Target: antibiotic biosynthesis monooxygenase from Actinomycetes.

Target sequence: MLEITVRTEDGERHVGVSAEELAGLVRRIGGEGDHFLVIERIPDETHVFAQVWHATGDDYTVEHRDGAAKRHFGARTEELDTVIAAVTGWARKEQGWDSALDWSRLRV

Starting nanobody, numbered sequentially along the chain: QLQLVESGGGLVQAGGSMRLSCAASGSINGYFMGWHRQAPGKQRELVAAIAGGFTWYDDSVKGRFTISRDNTKNTVYLQMNSLKVEDTAVYYCARIERLFSEADYWGQGTQVTVSS

Backbone model:
Amino acid sequence: MLEITVRTEDGERHVGVSAEELAGLVRRIGGEGDHFLVIERIPDETHVFAQVWHATGDDYTVEHRDGAAKRHFGARTEELDTVIAAVTGWARKEQGWDSALDWSRLRV
Amino acid sequence: QLQLVESGGGLVQAGGSMRLSCAASGSINGYFMGWHRQAPGKQRELVAAIAGGFTWYDDSVKGRFTISRDNTKNTVYLQMNSLKVEDTAVYYCARIERLFSEADYWGQGTQVTVSS
């Protein structure tokens, strides 16, 4: 059980999901009306989150914010499994969760 | 070339309510729409955003403001309840590609003034 809430484009709210459930939610995005999800910790902090954006046929965009706009990072990959591993590791606060992606600081 | 036009601002007493509207000249489907505000001497800040059924609110307005949209009218609304003097600002409608990305289109803004 991951201590996160997952919120989706269509307004779903999944509180306290398993790693398998999180993987399923990430795999699901890509169609009309379902291009992103936002992953928040429990308890929620407004500027601490991860986000995955994907439209079918495009790369995945993964972002995370570490408490402030100046600490907002993004990466792209076509590999679903890399995305799942990164956001699951983020949710678990695993050391090295971010090592498989080339993160850049975004001006937001 | 999208145009965004805000309306509904004005003067209101503290504790009162007001609804802002943002009319878009084209389809807003598939985008985040946001309400930002800028108080005198402060930076413009996002206070609410909506895409599809997803909504987000800043802590300062959570529970008091409600963002909504009418896709048939290409219009976004901000219902503001329990208004405080601190809510005094120019309110701007914006189109945003992703949550917290920079806006690519801005409206002209509408003044909201909350008197005690």
């Amino acid at each position: 059980m991951l201590e996160i809430t997952v919120r989706t484009e269509d307004g779903e709210r999944h509180v306290g999901v398993s790693a398998e459930e999180l993987a399923g939610l990430v795999r699901r995005i890509g169609g009309e009306g379902d291009h992103f999800l936002v992953i928040e910790r429990i308890p929620d902090e407004t500027h601490v989150f991860a986000q995955v954006w994907h439209a079918t046929g495009d790369d995945y965009t993964v972002e995370h914010r570490d408490g402030a706009a100046k600490r907002h990072f993004g990466a792209r990959t076509e590999e679903l499994d890399t995305v799942i591993a990164a956001v699951t590791g983020w949710a678990r606060k695993e050391q090295g969760w971010d090592s498989a992606l080339d993160w850049s600081r975004l001006r937001v | 070339q999208l145009q965004l036009v805000e309306s509904g601002g004005g003067l209101v007493q503290a504790g009162g309510s007001m609804r802002l509207s943002c009319a878009a000249s084209g389809s807003i489907n598939g985008y985040f729409m946001g309400w930002h505000r800028q108080a005198p001497g402060k930076q413009r800040e996002l206070v609410a955003a909506i895409a599809g059924g997803f909504t987000w609110y800043d802590d300062s307005v959570k529970g008091r403001f409600t963002i909504s949209r009418d896709n048939t009218k290409n219009t976004v609304y901000l219902q503001m309840n329990s208004l405080k003097v601190e809510d005094t600002a120019v309110y701007y409608c914006a189109r945003i590609e992703r949550l917290f990305s920079e806006a690519d289109y801005w409206g002209q803004g509408t003044q909201v003034t909350v008197s005690s």

Every structure described here, and every gain, loss or tie, is a computational estimate rather than a measurement.

## Ala51 to Pro, Arg98 to Val

The binder's Ala51, in CDR2, rests on target Phe36, while Arg98, in CDR3, lies against target Trp53 and forms a salt bridge with target Glu63. The double mutant shows far poorer predicted binding and cannot be placed reliably on the target. Backbone strain from proline or the lost charge pair could be responsible.

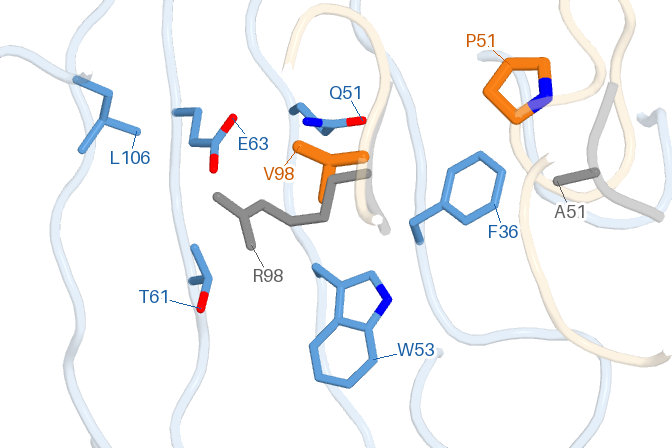
Ala51 to Pro and Arg98 to Val overlaid on the baseline pose near target Phe36, Trp53 and Glu63, with old side chains gray, new ones orange and target residues blue. Dashes in these pictures mark polar contacts in a single prediction; the text counts only contacts that most of the models share.

## Thr55 to Ser

The backbone of binder Thr55, in CDR2, hydrogen-bonds to target Arg7. This change counts as neutral for predicted binding, and the baseline stands. Serine keeps the bond, so threonine's methyl group probably contributes little.

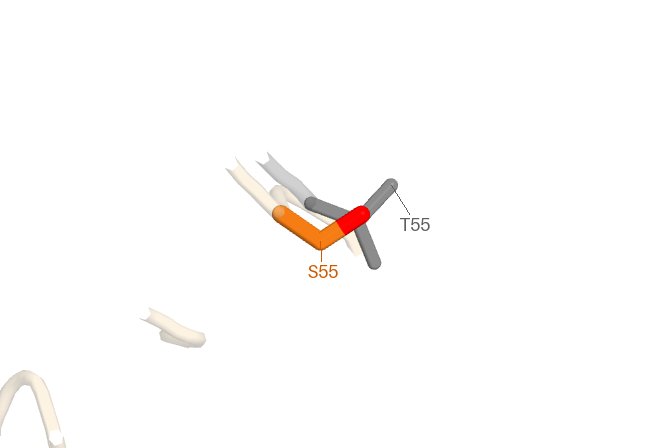
Thr55 to Ser, with no target residue near enough to draw.

## Gly52 to Pro

Binder Gly52, in CDR2, only grazes target Glu9. Owing to the proline, the modelled complex weakens sharply, and no dependable arrangement emerges. Proline's ring may prevent a loop shape that glycine allows.

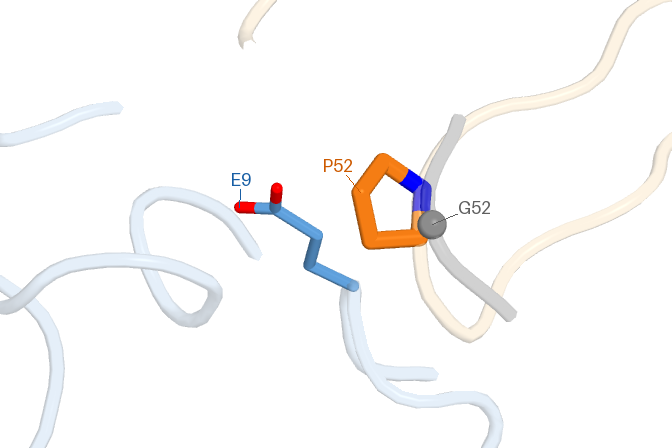
Gly52 to Pro overlaid on the baseline pose, beside target Glu9.

## Ala51 to Arg

Binder Ala51 offers target Phe36 a small nonpolar surface. The arginine mutant shows essentially unchanged predicted binding and is not kept. Arg51 touches target Phe36 and Trp53 and forms a salt bridge with target Glu9. The cost of confining a long, charged side chain may cancel these additions.

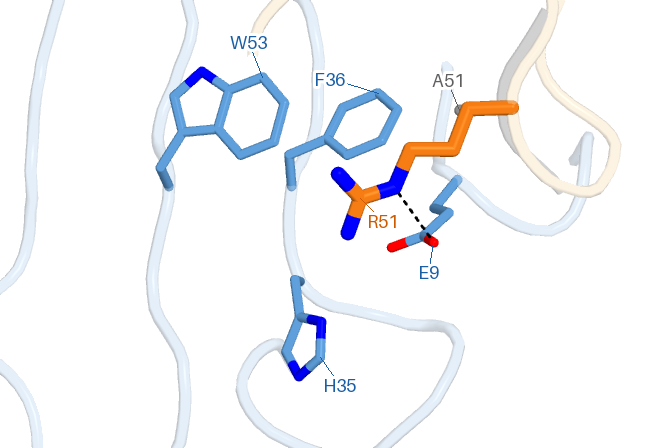
Ala51 to Arg, with target Glu9, Phe36 and Trp53.

## Phe54 to Ser, Arg98 to Asp

Binder Phe54, in CDR2, nestles against target Arg7, Glu9, Phe36 and Val38 and shares a backbone hydrogen bond with that glutamate. Binder Arg98 engages target Trp53 and Glu63. The pair is a heavy loser for predicted binding, leaving the binder's placement uncertain. Removing the ring and bringing an acid near target Glu63 are both plausible causes.

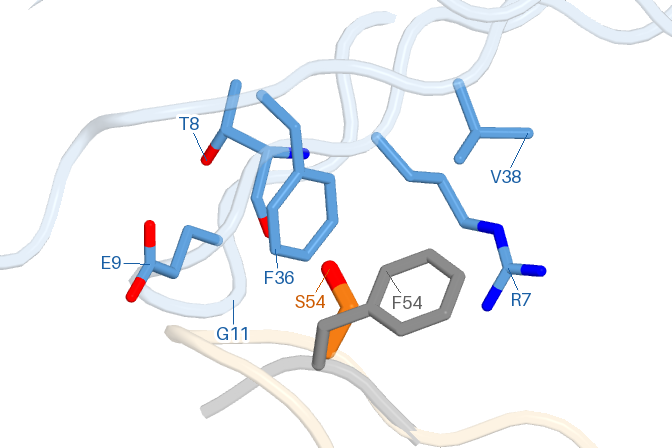
Phe54 to Ser overlaid on the baseline pose, near target Arg7, Phe36 and Val38.

## Phe54 to Leu

Here binder Phe54, which covers target Arg7, Glu9, Phe36 and Val38, changes alone. With leucine, the complex is predicted to weaken. Leu54 retains only target Arg7 and Val38, suggesting that it cannot span the patch as a flat ring does. New contacts from binder Arg98 to target Thr61, and binder Leu99 to target Val38 and Phe49, do not compensate.

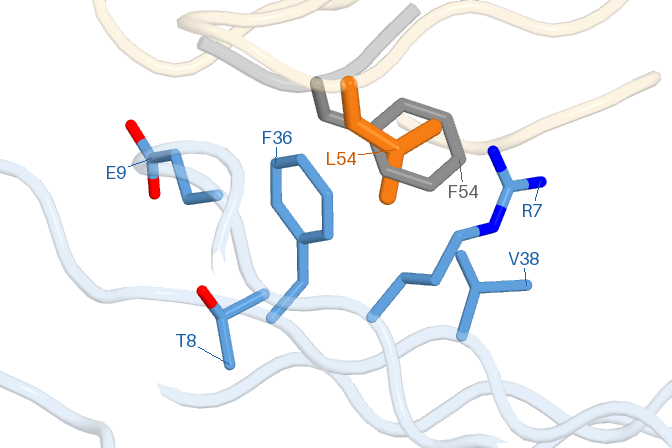
Phe54 to Leu, with target Arg7, Glu9, Phe36 and Val38.

## Glu97 to Lys

Binder Glu97, in CDR3, has no lasting contact with the target. The lysine mutant shows better predicted binding and becomes the baseline. Lys97 just brushes target Trp53, and binder Arg98 now also meets target Thr61. These contacts explain little, but the charge reversal may suit a surface carrying acids such as target Glu63.

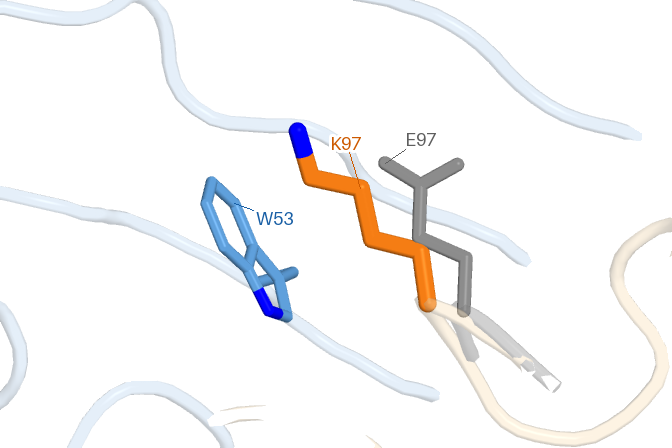
Glu97 to Lys, beside target Trp53.

## Arg98 to Val

Binder Arg98 lies along target Trp53 and Thr61 and pairs with target Glu63. Valine rates as a major loser for computed binding. It still touches target Trp53 and Glu63, but the salt bridge and the threonine contact are gone, suggesting that reach and charge both matter.

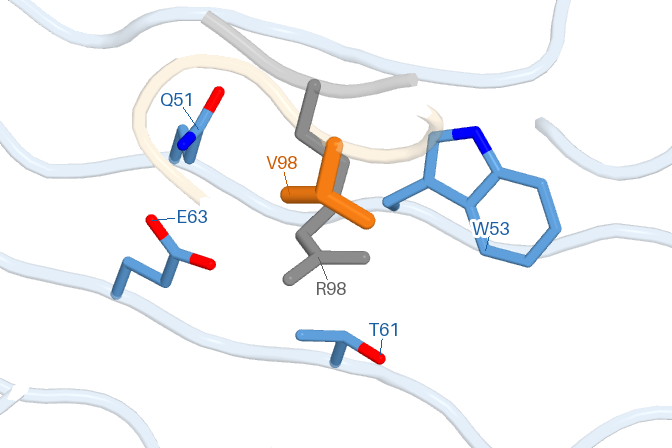
Arg98 to Val, with target Trp53, Thr61 and Glu63.

## Phe54 to Ser

In this baseline, binder Phe54 sits on target Arg7, Phe36 and Val38, its backbone bonded to target Glu9. Serine alone greatly weakens the predicted complex, and no convincing binding geometry remains. Such a small polar side chain probably leaves the nonpolar patch uncovered.

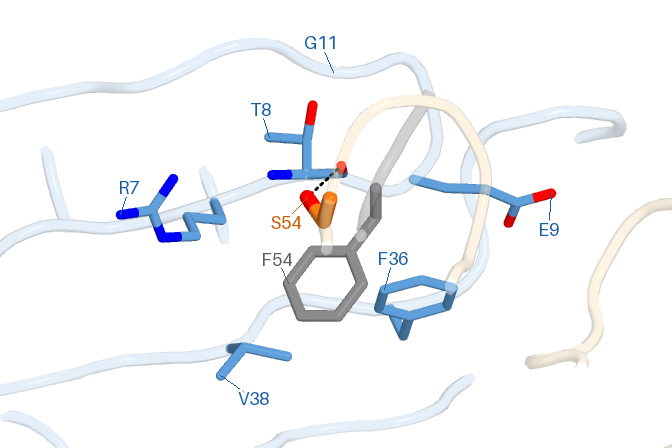
Phe54 to Ser, with target Arg7, Glu9, Phe36 and Val38.

## Phe54 to Gln, Phe100 to Lys

Binder Phe54 covers the patch around target Phe36, while binder Phe100, in CDR3, contacts target His47, Phe49, Arg65 and His72. The mutant shows much poorer predicted binding, with no trustworthy placement. Losing the ring at 54 could suffice, though lysine may also be repelled by target Arg65.

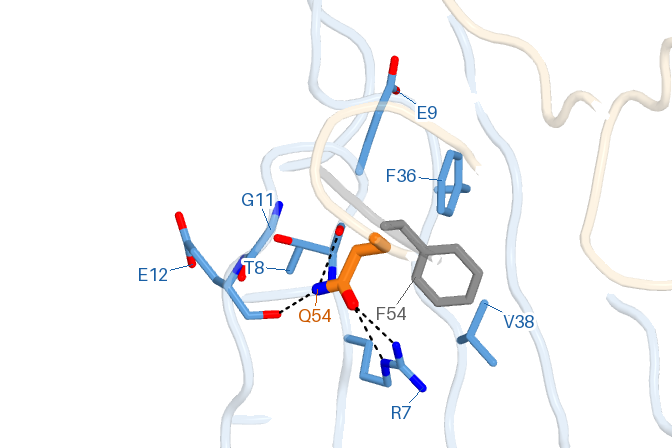
Phe54 to Gln, with target Arg7, Phe36 and Val38.

## Leu99 to His

Binder Leu99, in CDR3, leans on target Phe49, and its backbone hydrogen-bonds to target Gln51. Histidine comes out roughly neutral for predicted binding and is not carried forward. His99 touches target Thr61 and hydrogen-bonds to target Glu63. Binder Arg98 loses its salt bridge and its contact with target Thr61, and binder Phe100 leaves target Arg65. New links may offset this: binder Lys62 pairs with target Asp44, and binder Glu102 bonds backbone to backbone with target Arg107.

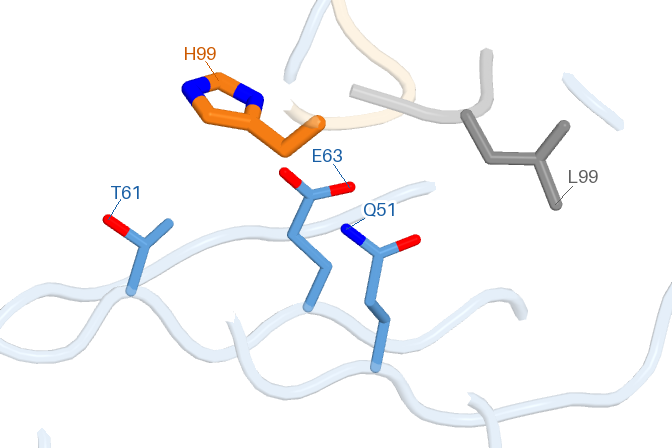
Leu99 to His near target Gln51, Thr61 and Glu63, with the old binder overlaid on the new pose.

## Phe100 to Gly

The ring of binder Phe100 lies among target His47, Phe49, Arg65 and His72. Owing to the glycine, the modelled complex strengthens, and this mutant becomes the baseline. The Gly100 backbone hydrogen-bonds to target Arg65, and binder Leu99 gains contact with target Val38. Despite its contacts, the ring may have kept the loop from settling closer.

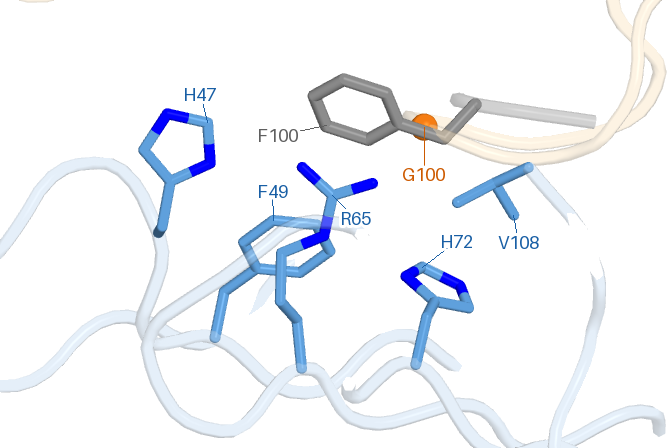
Phe100 to Gly, with target His47, Phe49, Arg65 and His72.

## Arg98 to Lys

Binder Arg98 presses against target Trp53, Thr61 and Glu63, forming a salt bridge with the last. The lysine mutant shows far poorer predicted binding. Lys98 touches the same residues without the bridge, and binder Gly100 loses its bond to target Arg65. Positive charge alone seems insufficient, and arginine's longer reach and flat guanidinium group probably matter.

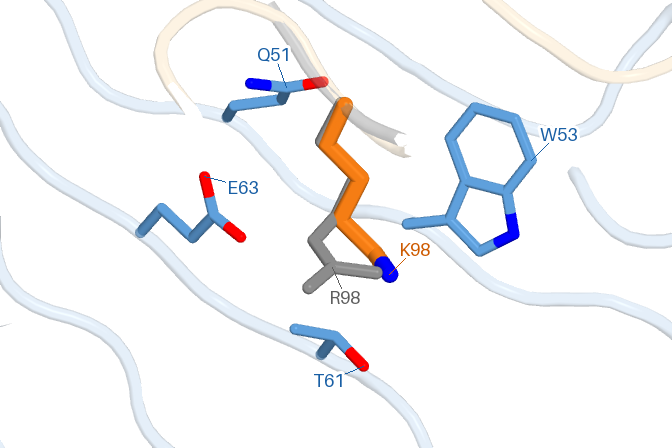
Arg98 to Lys, with target Trp53, Thr61 and Glu63.

## Gly53 to Lys, Ile96 to Val

Binder Gly53, in CDR2, bonds backbone to backbone with target Glu9, while binder Ile96, in CDR3, makes no persistent target contact. The pair is a winner for predicted binding, and both changes enter the baseline. Lys53 keeps the bond and rests against target Asp10, whose charge may suit it. Binder Ser101 gains a hydrogen bond to target Glu63 and binder Glu102 meets target Leu106, although binder Phe54 loses its backbone bond. Neither change can be credited separately.

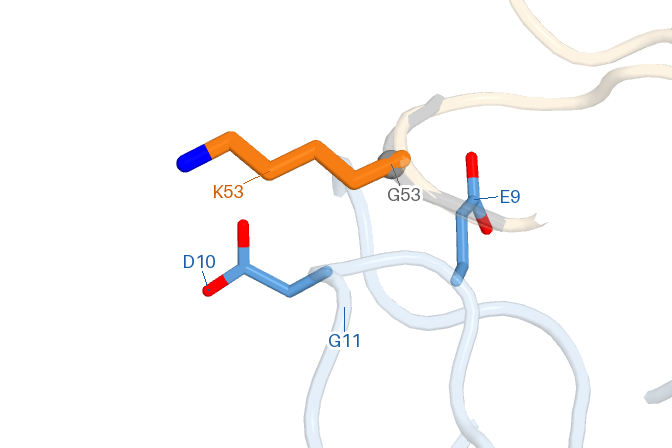
Gly53 to Lys, with target Glu9, Asp10 and Gly11.

## Phe32 to Glu, Arg98 to Gly

Binder Phe32, in CDR1, touches target Phe36, and binder Arg98 spans target Trp53, Thr61 and Glu63. With both replaced, the computed complex weakens severely. Glu32 holds no contact and Gly98 only skims target Trp53. The binder shifts, bringing its Tyr31 onto that tryptophan and detaching its Thr55 and Trp56 from target Arg7 and Thr46. Losing arginine could explain this, so the effect of Glu32 is unclear.

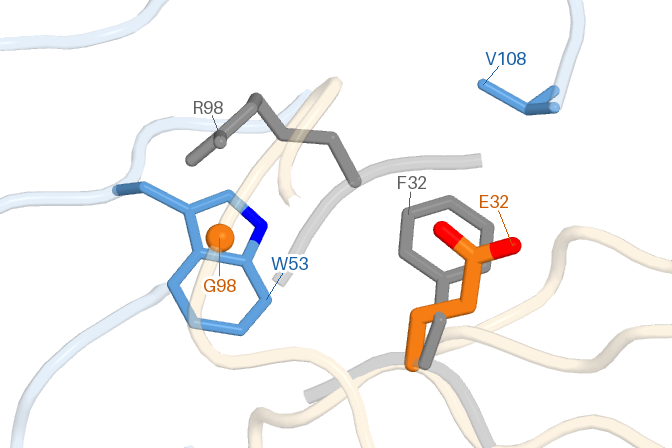
Phe32 to Glu and Arg98 to Gly, with target Trp53 and Val108 and the old binder overlaid on the new pose.

## Arg98 to Tyr

Binder Arg98 combines contact along target Trp53 and Thr61 with a charge pair to target Glu63. Tyrosine is a predicted loser by a wide margin. It touches the same residues and hydrogen-bonds to target Thr61, but a neutral ring apparently cannot replace the salt bridge.

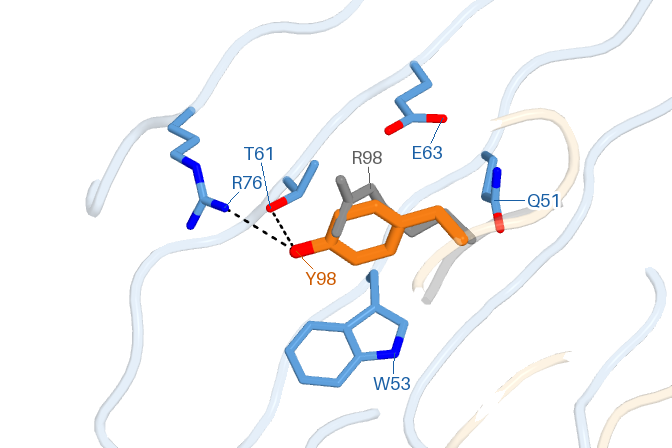
Arg98 to Tyr, with target Trp53, Thr61 and Glu63.

## Phe32 to Lys, Leu99 to Phe

Binder Phe32 adjoins target Phe36, while binder Leu99 fits against target Val38 and Phe49, its backbone bonded to target Gln51. This mutant shows far poorer predicted binding, and its position on the target is unresolved. A charge beside target Phe36, crowding by the new ring, or both may be responsible.

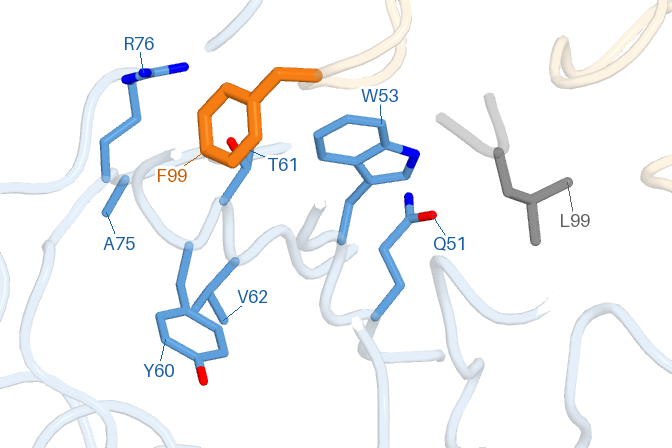
Leu99 to Phe overlaid on the baseline pose, near target Gln51, Trp53 and Thr61.

## Leu99 to Gln

Binder Leu99 occupies the nonpolar surface of target Val38 and Phe49. Glutamine counts as a heavy loser for modelled binding. It instead touches target Trp53 and hydrogen-bonds to target Arg76, while binder Arg98 loses target Thr61 and Glu63. Like histidine, it seems to dislodge the neighbouring arginine, but without compensating links elsewhere.

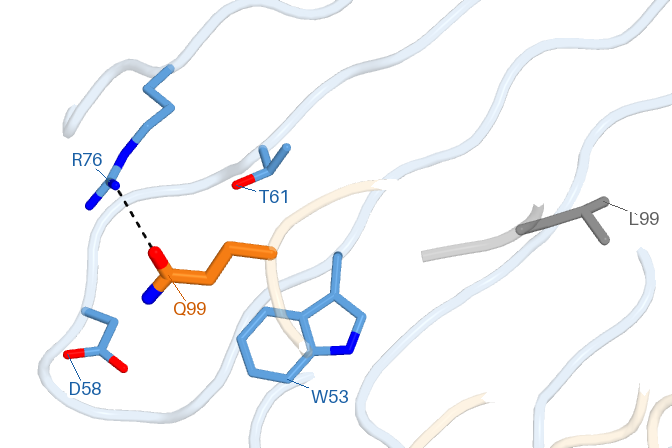
Leu99 to Gln near target Trp53, Thr61 and Arg76, with the old binder overlaid on the new pose.

## Phe54 to Asn

Binder Phe54 rests across target Arg7, Phe36 and Val38. Owing to the asparagine, the complex is expected to weaken, and the baseline stands. Of those contacts Asn54 keeps only target Phe36, adding a hydrogen bond to the backbone of target Thr8, while binder Lys53 reaches target Gly11. These additions probably make up only part of what the ring provides.

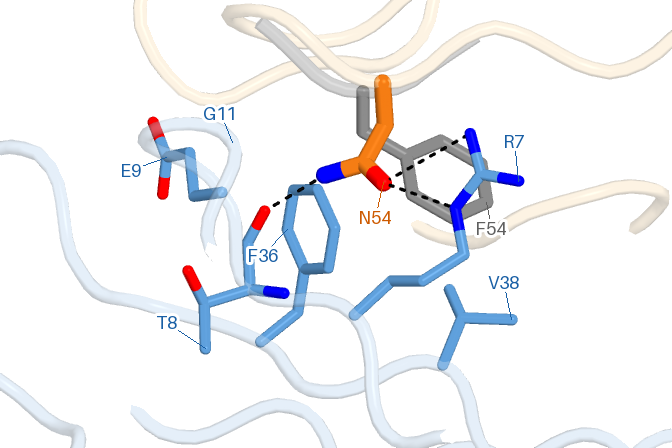
Phe54 to Asn, with target Arg7, Thr8, Phe36 and Val38.

## What the predictions favor

The best design carries Gly53 to Lys, Ile96 to Val, Glu97 to Lys and Phe100 to Gly, and its predicted binding is far better than that of the start.

Its sequence: QLQLVESGGGLVQAGGSMRLSCAASGSINGYFMGWHRQAPGKQRELVAAIAGKFTWYDDSVKGRFTISRDNTKNTVYLQMNSLKVEDTAVYYCARVKRLGSEADYWGQGTQVTVSS

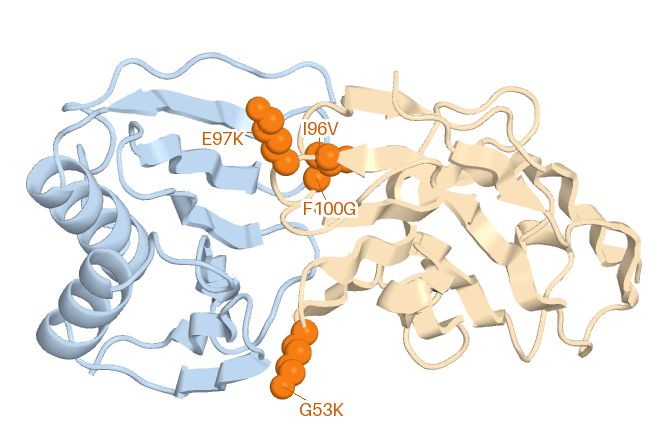
The whole final complex, with the target pale blue, the binder pale orange and side chains that differ from the start as orange spheres.

The predictions favor a binder anchored by phenylalanine at 54, covering target Arg7, Phe36 and Val38, and arginine at 98, lying along target Trp53 and Thr61 to pair with target Glu63. Leucine at 99 suits target Val38 and Phe49, although histidine ties with it in an earlier baseline. Glycine is preferred to phenylalanine at 100, and lysine to glutamate at 97, while Lys53 and Val96 are supported only as a pair. The binder's Phe32 on target Phe36, and its Trp56, Asp58, Asp59 and Lys62 around target Thr46 and His47, extend the modelled interface, though none is varied alone.

Serine at binder position 55 and arginine at 51 are tolerated without predicted gain. The changes to avoid are proline at 52, smaller or polar side chains at 54, glutamine at 99, and replacements for Arg98, even one as conservative as lysine.